# A nanobody against the transcriptional regulator Nlp

The target was Nlp, a transcriptional regulator from Burkholderiales, or possibly one domain of it. The site was a mostly helical surface with an adjoining loop. All structures and outcomes here were computed predictions, and none was measured in an experiment.

Target sequence: MTMDTQKCMQPKDWHPADVKAALEKRGVSLRKLAKTHGYSHFQRVLTTHWWAAEQIVAAALGLRAEEIWPSRYEVSRERAKNRTSEVAPV

Starting nanobody: EVQLVESGGGLVQAGGSLRLSCAASGFTGSTLYDGWYRQAPGKQRVVVASILYNGITLYPDSVKGRFTISRDNAKNTVYLQMNSLKPEDTAVYYCAKVYLSGGLITHWGQGTQVTVSS

The two are predicted to dock like this:
């Protein structure tokens, strides 16, 4: 169980419940952040990559967005790692 | 008591520029976000710029590339540089300071009128 849980938890994204709990511990909620910034459907940040909403949540937690949702920022890393052999083989 | 005072509004021709200022007093906490909002007659107040505590700035597409929010922490002042102004930018502009004090608190300024003539 523990080893299977660790393997299944390879993605480092926070669980939606953990994001909500962390916000609540600071006296904040997704609803309050949405109201302050004038966004509708702000809870979609928990399941969908939405850069502006991610920055707002991360700021409220005192973190970088990639610390909360590392998988959402992997596309930039994959493009940087897309090099193939560029040198003629020996 | 926290007070926010906007200044720098006025009448300007389309294509022109204005710089708004929002001076804060009586605030001793840490800001999570500072923002500029606008409200046109008969419309809802909408965000046009935000600056987060870590310096990240956010803009809706309608003003992106034309408006720039900035902050001078030494003066406790937030600015909005508005370039390439259009008649549809005509509105009352408000600043807001968002912070934690037993919960999430928003303070609003009184507003400054910006009028862009064609």
């Amino acid at each position: 169980m523990t080893m299977d849980t660790q393997k299944c938890m390879q993605p480092k994204d926070w669980h939606p419940a953990d994001v909500k709990a962390a916000l609540e511990k600071r006296g904040v909620s997704l609803r309050k952040l949405a109201k302050t910034h004038g966004y509708s459907h702000f809870q979609r940040v928990l399941t969908t990559h939405w850069w502006a909403a991610e920055q707002i949540v991360a700021a409220a937690l005192g973190l970088r967005a990639e610390e909360i949702w590392p998988s959402r920022y992997e596309v930039s890393r994959e493009r940087a790692k897309n090099r193939t052999s560029e040198v003629a083989p020996v | 008591e926290v007070q926010l005072v906007e200044s720098g509004g006025g009448l300007v021709q389309a294509g022109g520029s204005l710089r708004l200022s929002c001076a804060a007093s009586g605030f001793t906490g840490s800001t999570l976000y500072d923002g500029w909002y606008r409200q046109a007659p008969g419309k809802q107040r909408v965000v046009v710029a935000s600056i987060l505590y870590n310096g990240i700035t956010l803009y809706p597409d309608s003003v992106k590339g034309r408006f720039t929010i900035s902050r001078d922490n030494a003066k406790n002042t937030v600015y909005l540089q508005m370039n390439s102004l259009k008649p549809e930018d005509t509105a009352v502009y408000y600043c807001a300071k968002v912070y934690l004090s037993g919960g999430l608190i928003t303070h609003w300024g009184q507003g400054t009128q910006v009028t862009v003539s064609s």

Residues were numbered sequentially along each chain, without an antibody numbering scheme. At the start, the binder's CDR2 residues Leu52, Tyr53, Ile56 and Leu58 covered a helical stretch from target Trp51 to Ala59. Binder Tyr33, in CDR1, lay among target Leu33, His37, Ile56 and Ala59, while binder Leu104, in CDR3, met target Val28, Lys32 and Leu33. Each step made substitutions in the running best binder and was compared with it.

Step 1. Ser30Arg, Leu100Ala and Gly103Pro ranked far lower than the start and were dropped. In CDR1, Arg30 came near target Arg26, a possible source of repulsion. In CDR3, Ala100 lost leucine's light contact with target Arg26 and Val28. Beside the new proline, binder Leu104 moved its backbone hydrogen bond from target Gly27 to Arg26, suggesting a shifted loop.

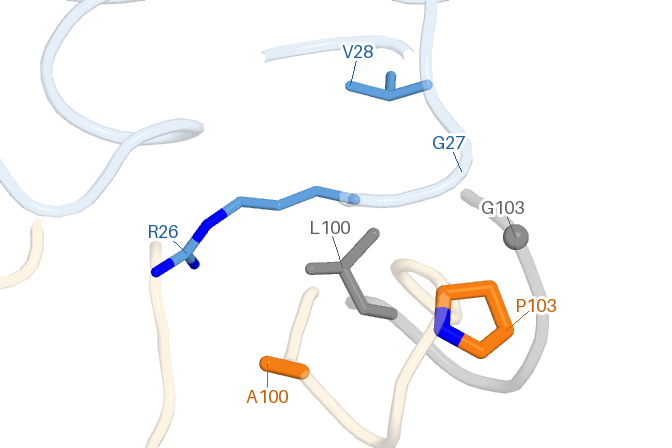
Leu100Ala and Gly103Pro near target Arg26, Gly27 and Val28, with old side chains gray, new ones orange and target residues blue. Dashes in these pictures mark polar contacts in a single prediction; only those that persist from model to model count as bonds in the text.

Step 2. With Tyr53Leu and Leu58Asp in CDR2, the modelled interaction became much weaker, and the start was retained. Binder Tyr53 had rested on target Ala59, and binder Leu58 on target Trp51, Ala52 and Ile56. The variant could not be placed reliably, perhaps because a carboxylate suited that nonpolar patch poorly.

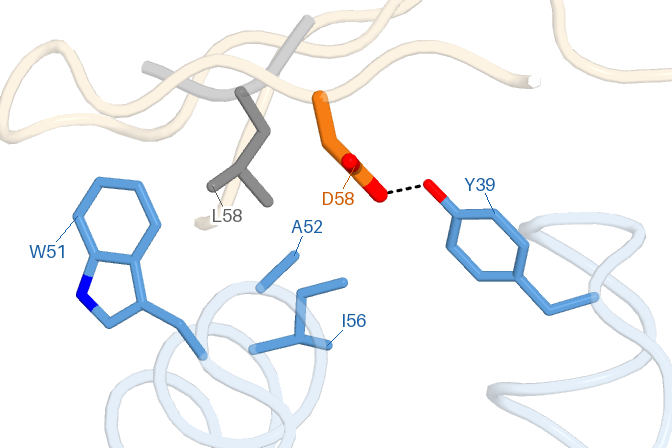
Leu58Asp with target Tyr39, Trp51, Ala52 and Ile56.

Step 3. Thr57Ser and Leu58Tyr, also in CDR2, ranked far worse and were discarded. No dependable binding geometry emerged. Binder Thr57 had only grazed target Trp51, so the likelier difficulty was fitting a large phenol ring into the space leucine had filled.

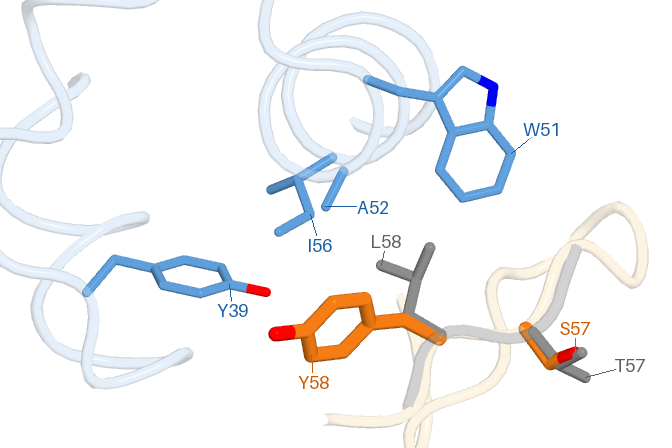
Leu58Tyr and Thr57Ser, laid onto the earlier pose, with target Tyr39, Trp51, Ala52 and Ile56.

Step 4. Tyr33Phe and Asn54Thr strengthened the modelled interaction and gave a new running best. Without its hydroxyl, binder residue 33 gave up hydrogen bonds to the backbone of target Ile56 and Ala60 and settled against target Thr36 and His37. Binder Ser50 gained a hydrogen bond to that histidine, while binder Leu104 lost its bond to target Gly27. CDR2 residue 54 made no steady contact in either form, which pointed to the phenylalanine without isolating its effect.

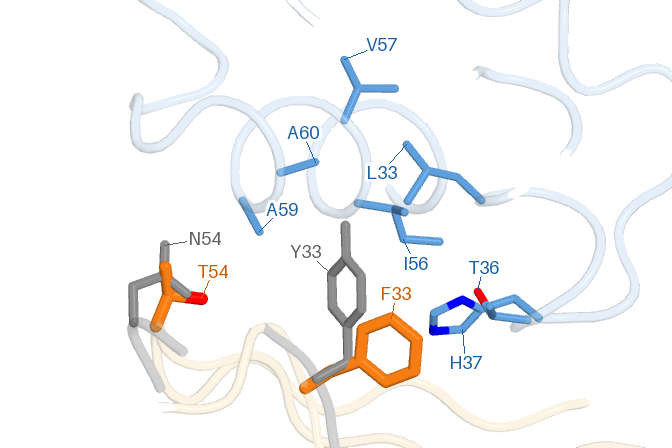
Tyr33Phe and Asn54Thr with target Leu33, Thr36, His37, Ile56 and Ala60.

Step 5. The pair Leu58Ala and Gly103Asp ranked much lower and was set aside. Its position on the target was uncertain. Alanine was probably too short to cover target Trp51, Ala52 and Ile56, and aspartate may have constrained CDR3 where glycine had skimmed target Arg26 and Gly27.

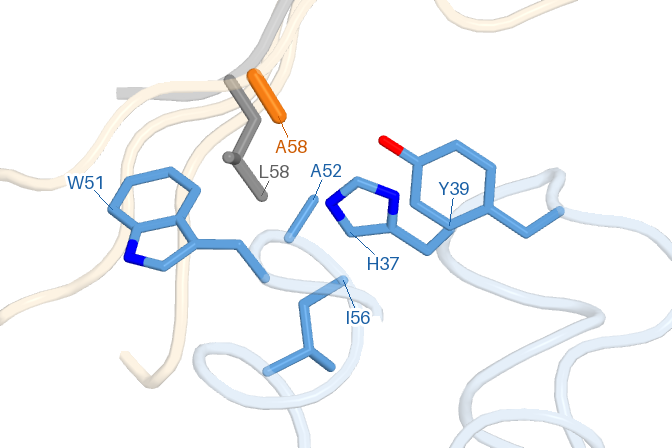
Leu58Ala with target His37, Trp51, Ala52 and Ile56.

Step 6. Combining Tyr53Asn, Ile56Val and Leu58Asp in CDR2 greatly weakened the modelled interaction, so the running best stood. Binder Val56 still met target Trp51 and Gln55, but Asn53 scarcely reached target Ala59. Binder Asp58 exchanged leucine's nonpolar contacts for a hydrogen bond to target Tyr39, which apparently did not make up for the lost packing.

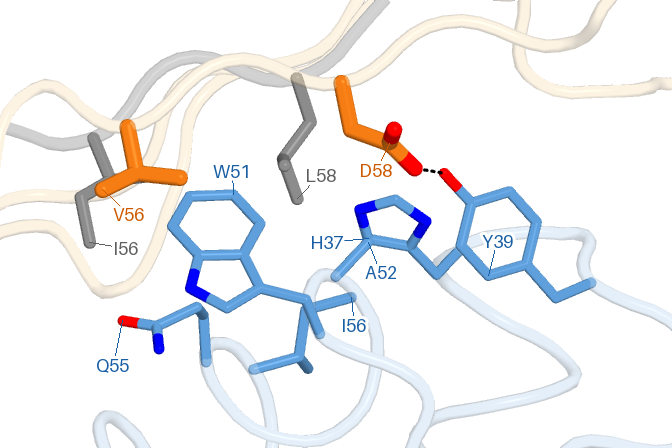
Leu58Asp and Ile56Val with target Tyr39, Trp51, Gln55 and Ile56.

Step 7. Ser50Arg, Leu58Ile and Gly102Arg ranked far worse and were not kept. The complex had no trustworthy arrangement. In CDR2, arginine was probably too long to reproduce serine's hydrogen bond to target His37, and isoleucine, branching nearer the backbone, may have fitted less well than leucine. Gly102 in CDR3 had made no steady contact.

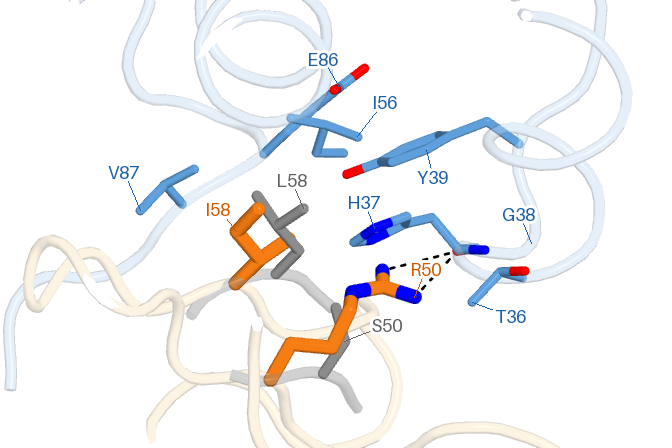
Leu58Ile and Ser50Arg with target Thr36, His37, Tyr39 and Ile56.

Step 8. A variant with Phe33Tyr, Ser50Asp and Leu104Ile ranked far lower and was abandoned. It could not be positioned with confidence. The first two substitutions changed partners of target His37, and the third reshaped the side chain lying against target Val28 and Lys32. Tyrosine had been accommodated in the starting binder, so its return alone seemed an incomplete explanation.

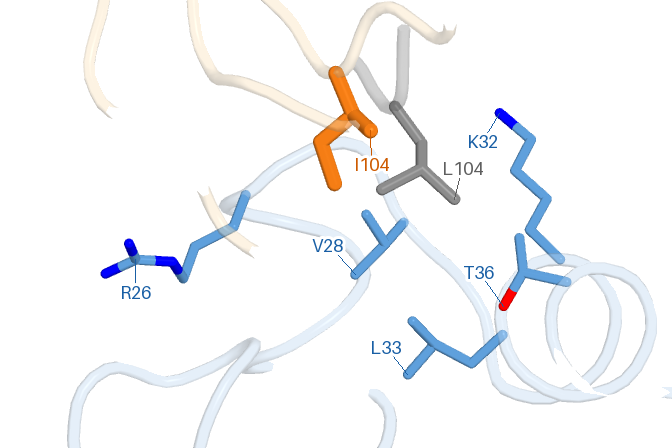
Leu104Ile, laid onto the earlier pose, with target Val28, Lys32 and Leu33.

Step 9. Ser101Ile and Thr106Glu in CDR3 ranked higher, and both were carried forward. Binder residue 101 had no steady contact before or after, and Glu106 only brushed target Thr36. Nearby, binder Leu100 gained packing against target Ala60. The loop may have become better seated, but the substituted residues' own contacts explained little.

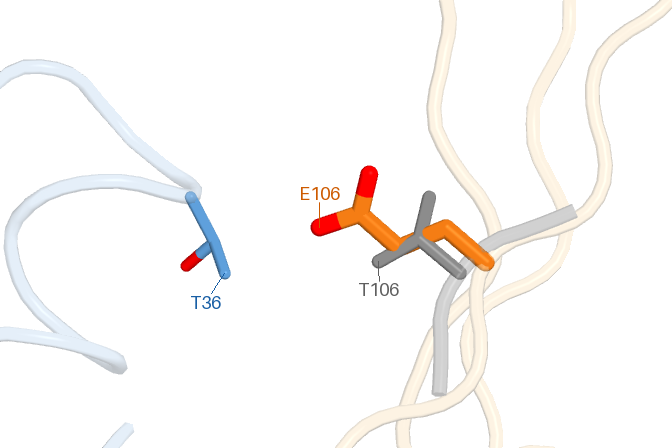
Thr106Glu with target Thr36.

Step 10. After Phe33Tyr, Ser50Arg and Tyr53Phe, the modelled interaction was much weaker, and none was adopted. The binding mode was unresolved. Binder residue 53, previously against target Ala59, lost only a hydroxyl, so suspicion fell more on the added bulk and charge beside target His37.

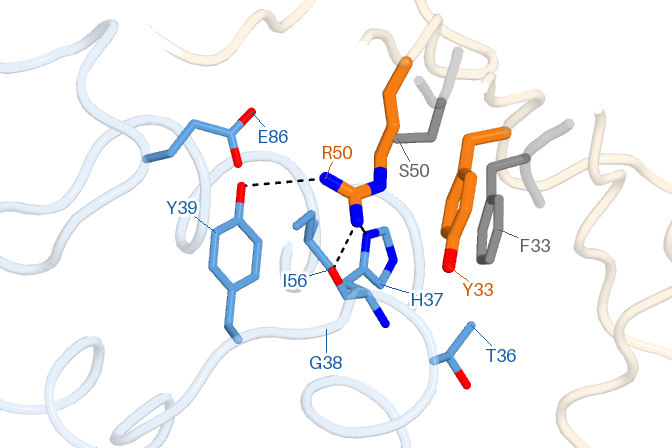
Ser50Arg and Phe33Tyr with target Thr36, His37, Tyr39 and Ile56.

Step 11. Leu32Met in CDR1 and Leu52Ile in CDR2 ranked far worse, leaving the running best unchanged. Met32 kept contact with target Ala59 and Ala60, and Ile52 with target Gln55 and Ala59. However, binder Ser50 lost both its hydrogen bond and its packing with target His37, while binder Tyr37, Val98 and Glu106 gained contacts with target Thr36. Modest changes of shape seemed to have shifted the interface at the histidine's expense.

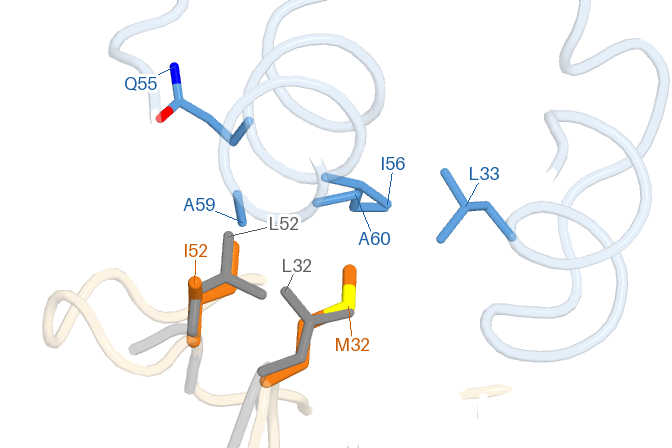
Leu32Met and Leu52Ile with target Gln55, Ala59 and Ala60.

Step 12. Tyr53Lys, Ile56Phe and Leu100Tyr sharply weakened the modelled interaction and were dropped. No reliable complex was predicted. Aromatic rings may have crowded the places where binder Ile56 had met target Trp51 and Gln55, and binder Leu100 target Arg26 and Ala60. Lysine also brought charge to a position that had faced target Ala59.

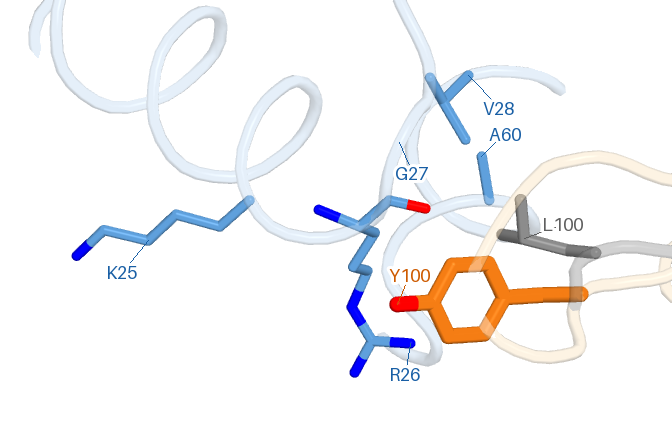
Leu100Tyr with target Arg26, Val28 and Ala60.

Step 13. With Leu52Phe, Ile56Lys and Gly103Thr, the design ranked much lower and was discarded. Its orientation remained in doubt. Bulk and charge in CDR2 plausibly disturbed the aliphatic cover over target Trp51, Gln55 and Ala59, although threonine could also have stiffened CDR3 near target Gly27.

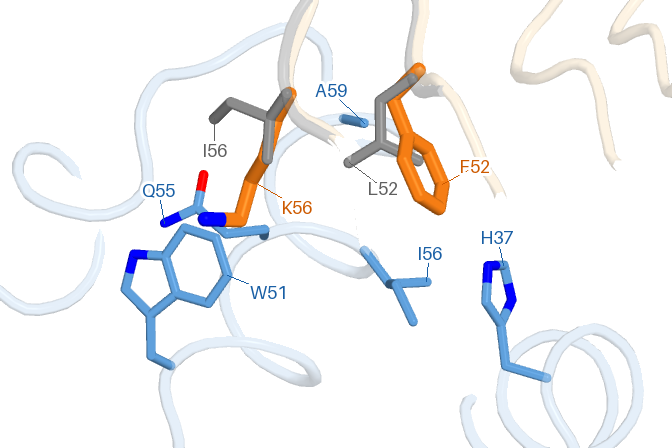
Leu52Phe and Ile56Lys, laid onto the earlier pose, with target Trp51, Gln55 and Ala59.

Step 14. Gly102Arg and Gly103Ala left the ranking essentially unchanged and were not carried forward. Like the glycines, both CDR3 residues made only glancing contact, Arg102 with target Arg26 and Gly27, and Ala103 with Gly27 alone. This edge appeared tolerant, which suggested that Gly102Arg had not been the main liability in step 7.

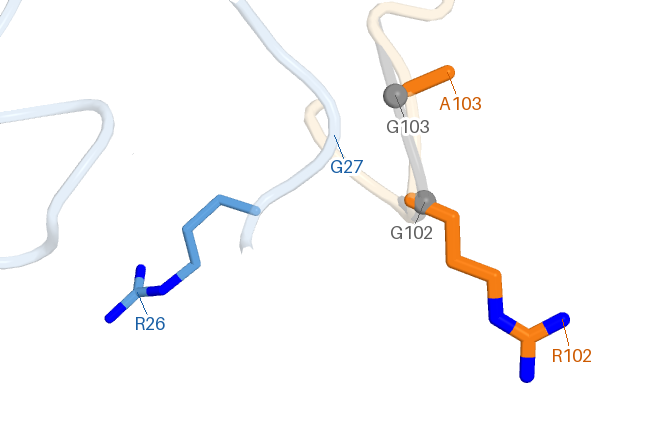
Gly102Arg and Gly103Ala with target Arg26 and Gly27.

Step 15. Leu32Phe, Phe33Tyr and Leu100Asp ranked far worse, and the running best remained. The variant found no convincing placement. Phenylalanine may have been too large where binder Leu32 had met target Ala59 and Ala60, especially beside the restored tyrosine. Binder Asp100 might have paired with target Arg26, but offered little to replace leucine's nonpolar contact with target Ala60.

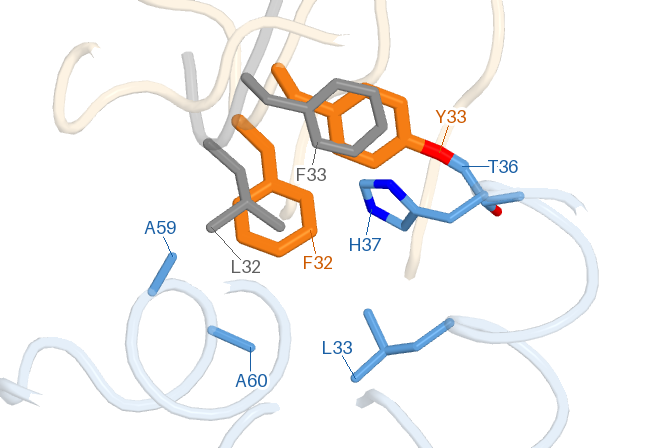
Leu32Phe and Phe33Tyr with target Thr36, His37, Ala59 and Ala60.

Step 16. Gly29Phe, Phe33Leu and Tyr53Val made the modelled interaction stronger and were kept. In CDR1, residue 29 still had no steady contact, and Leu33 retained target Thr36 but left His37. In CDR2, Val53 only just reached target Ala59. Binder Leu52, Thr54 and Leu58 gained packing against target Ile56, Ala59 and His37, respectively. Removing two rings may have let these neighbours approach, though no substitution was tested alone.

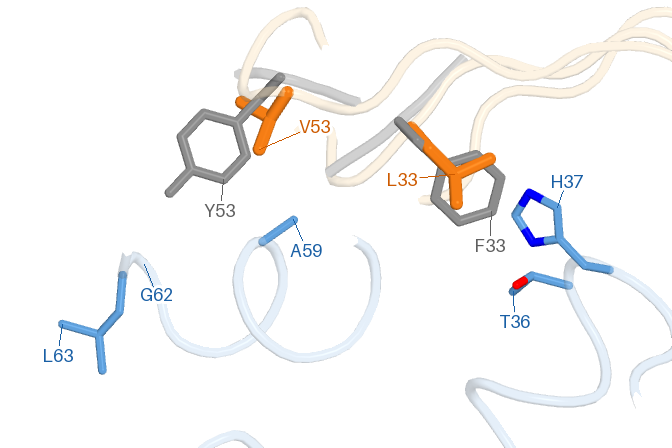
Phe33Leu and Tyr53Val with target Thr36, His37 and Ala59.

The design from step 16 was the best overall, ranking far higher than the start with a confidently predicted interface. It carried Gly29Phe, Tyr33Leu, Tyr53Val, Asn54Thr, Ser101Ile and Thr106Glu.

Final nanobody: EVQLVESGGGLVQAGGSLRLSCAASGFTFSTLLDGWYRQAPGKQRVVVASILVTGITLYPDSVKGRFTISRDNAKNTVYLQMNSLKPEDTAVYYCAKVYLIGGLIEHWGQGTQVTVSS

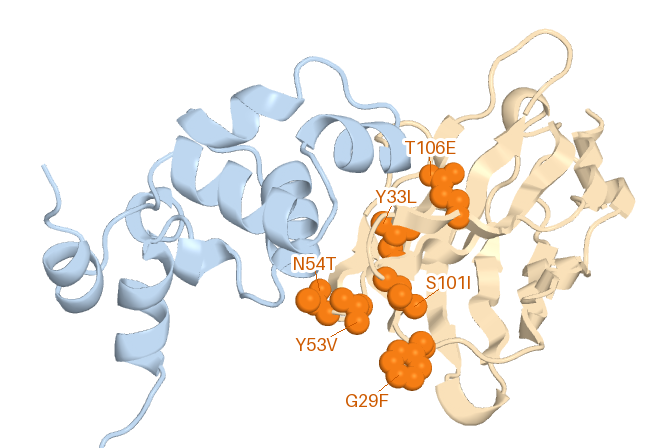
The final complex, with the target pale blue, the binder pale orange and side chains that differ from the start as orange spheres.

For this target, the predictions favored medium-sized aliphatic side chains. Binder Leu32, Leu52, Ile56 and Leu58, joined by Thr54, covered the helical face from target Trp51 to Ala60, while binder Leu100 and Leu104 gathered around target Val28. Hydrogen bonds ran from the binder's small Ser50 to target His37, and from its framework Tyr37 to the backbone of target Thr36. The improved designs had phenylalanine or leucine at binder position 33, and position 53 needed no ring.

The predictions disfavored every variant that replaced binder Leu58, put a charge at position 50, or altered positions 32, 52, 56, 100 or 104, even conservatively. Because these substitutions always came with others, the evidence against any one was indirect. Together they argued for preserving the shape of the nonpolar contacts and keeping extra bulk and charge out of the central interface.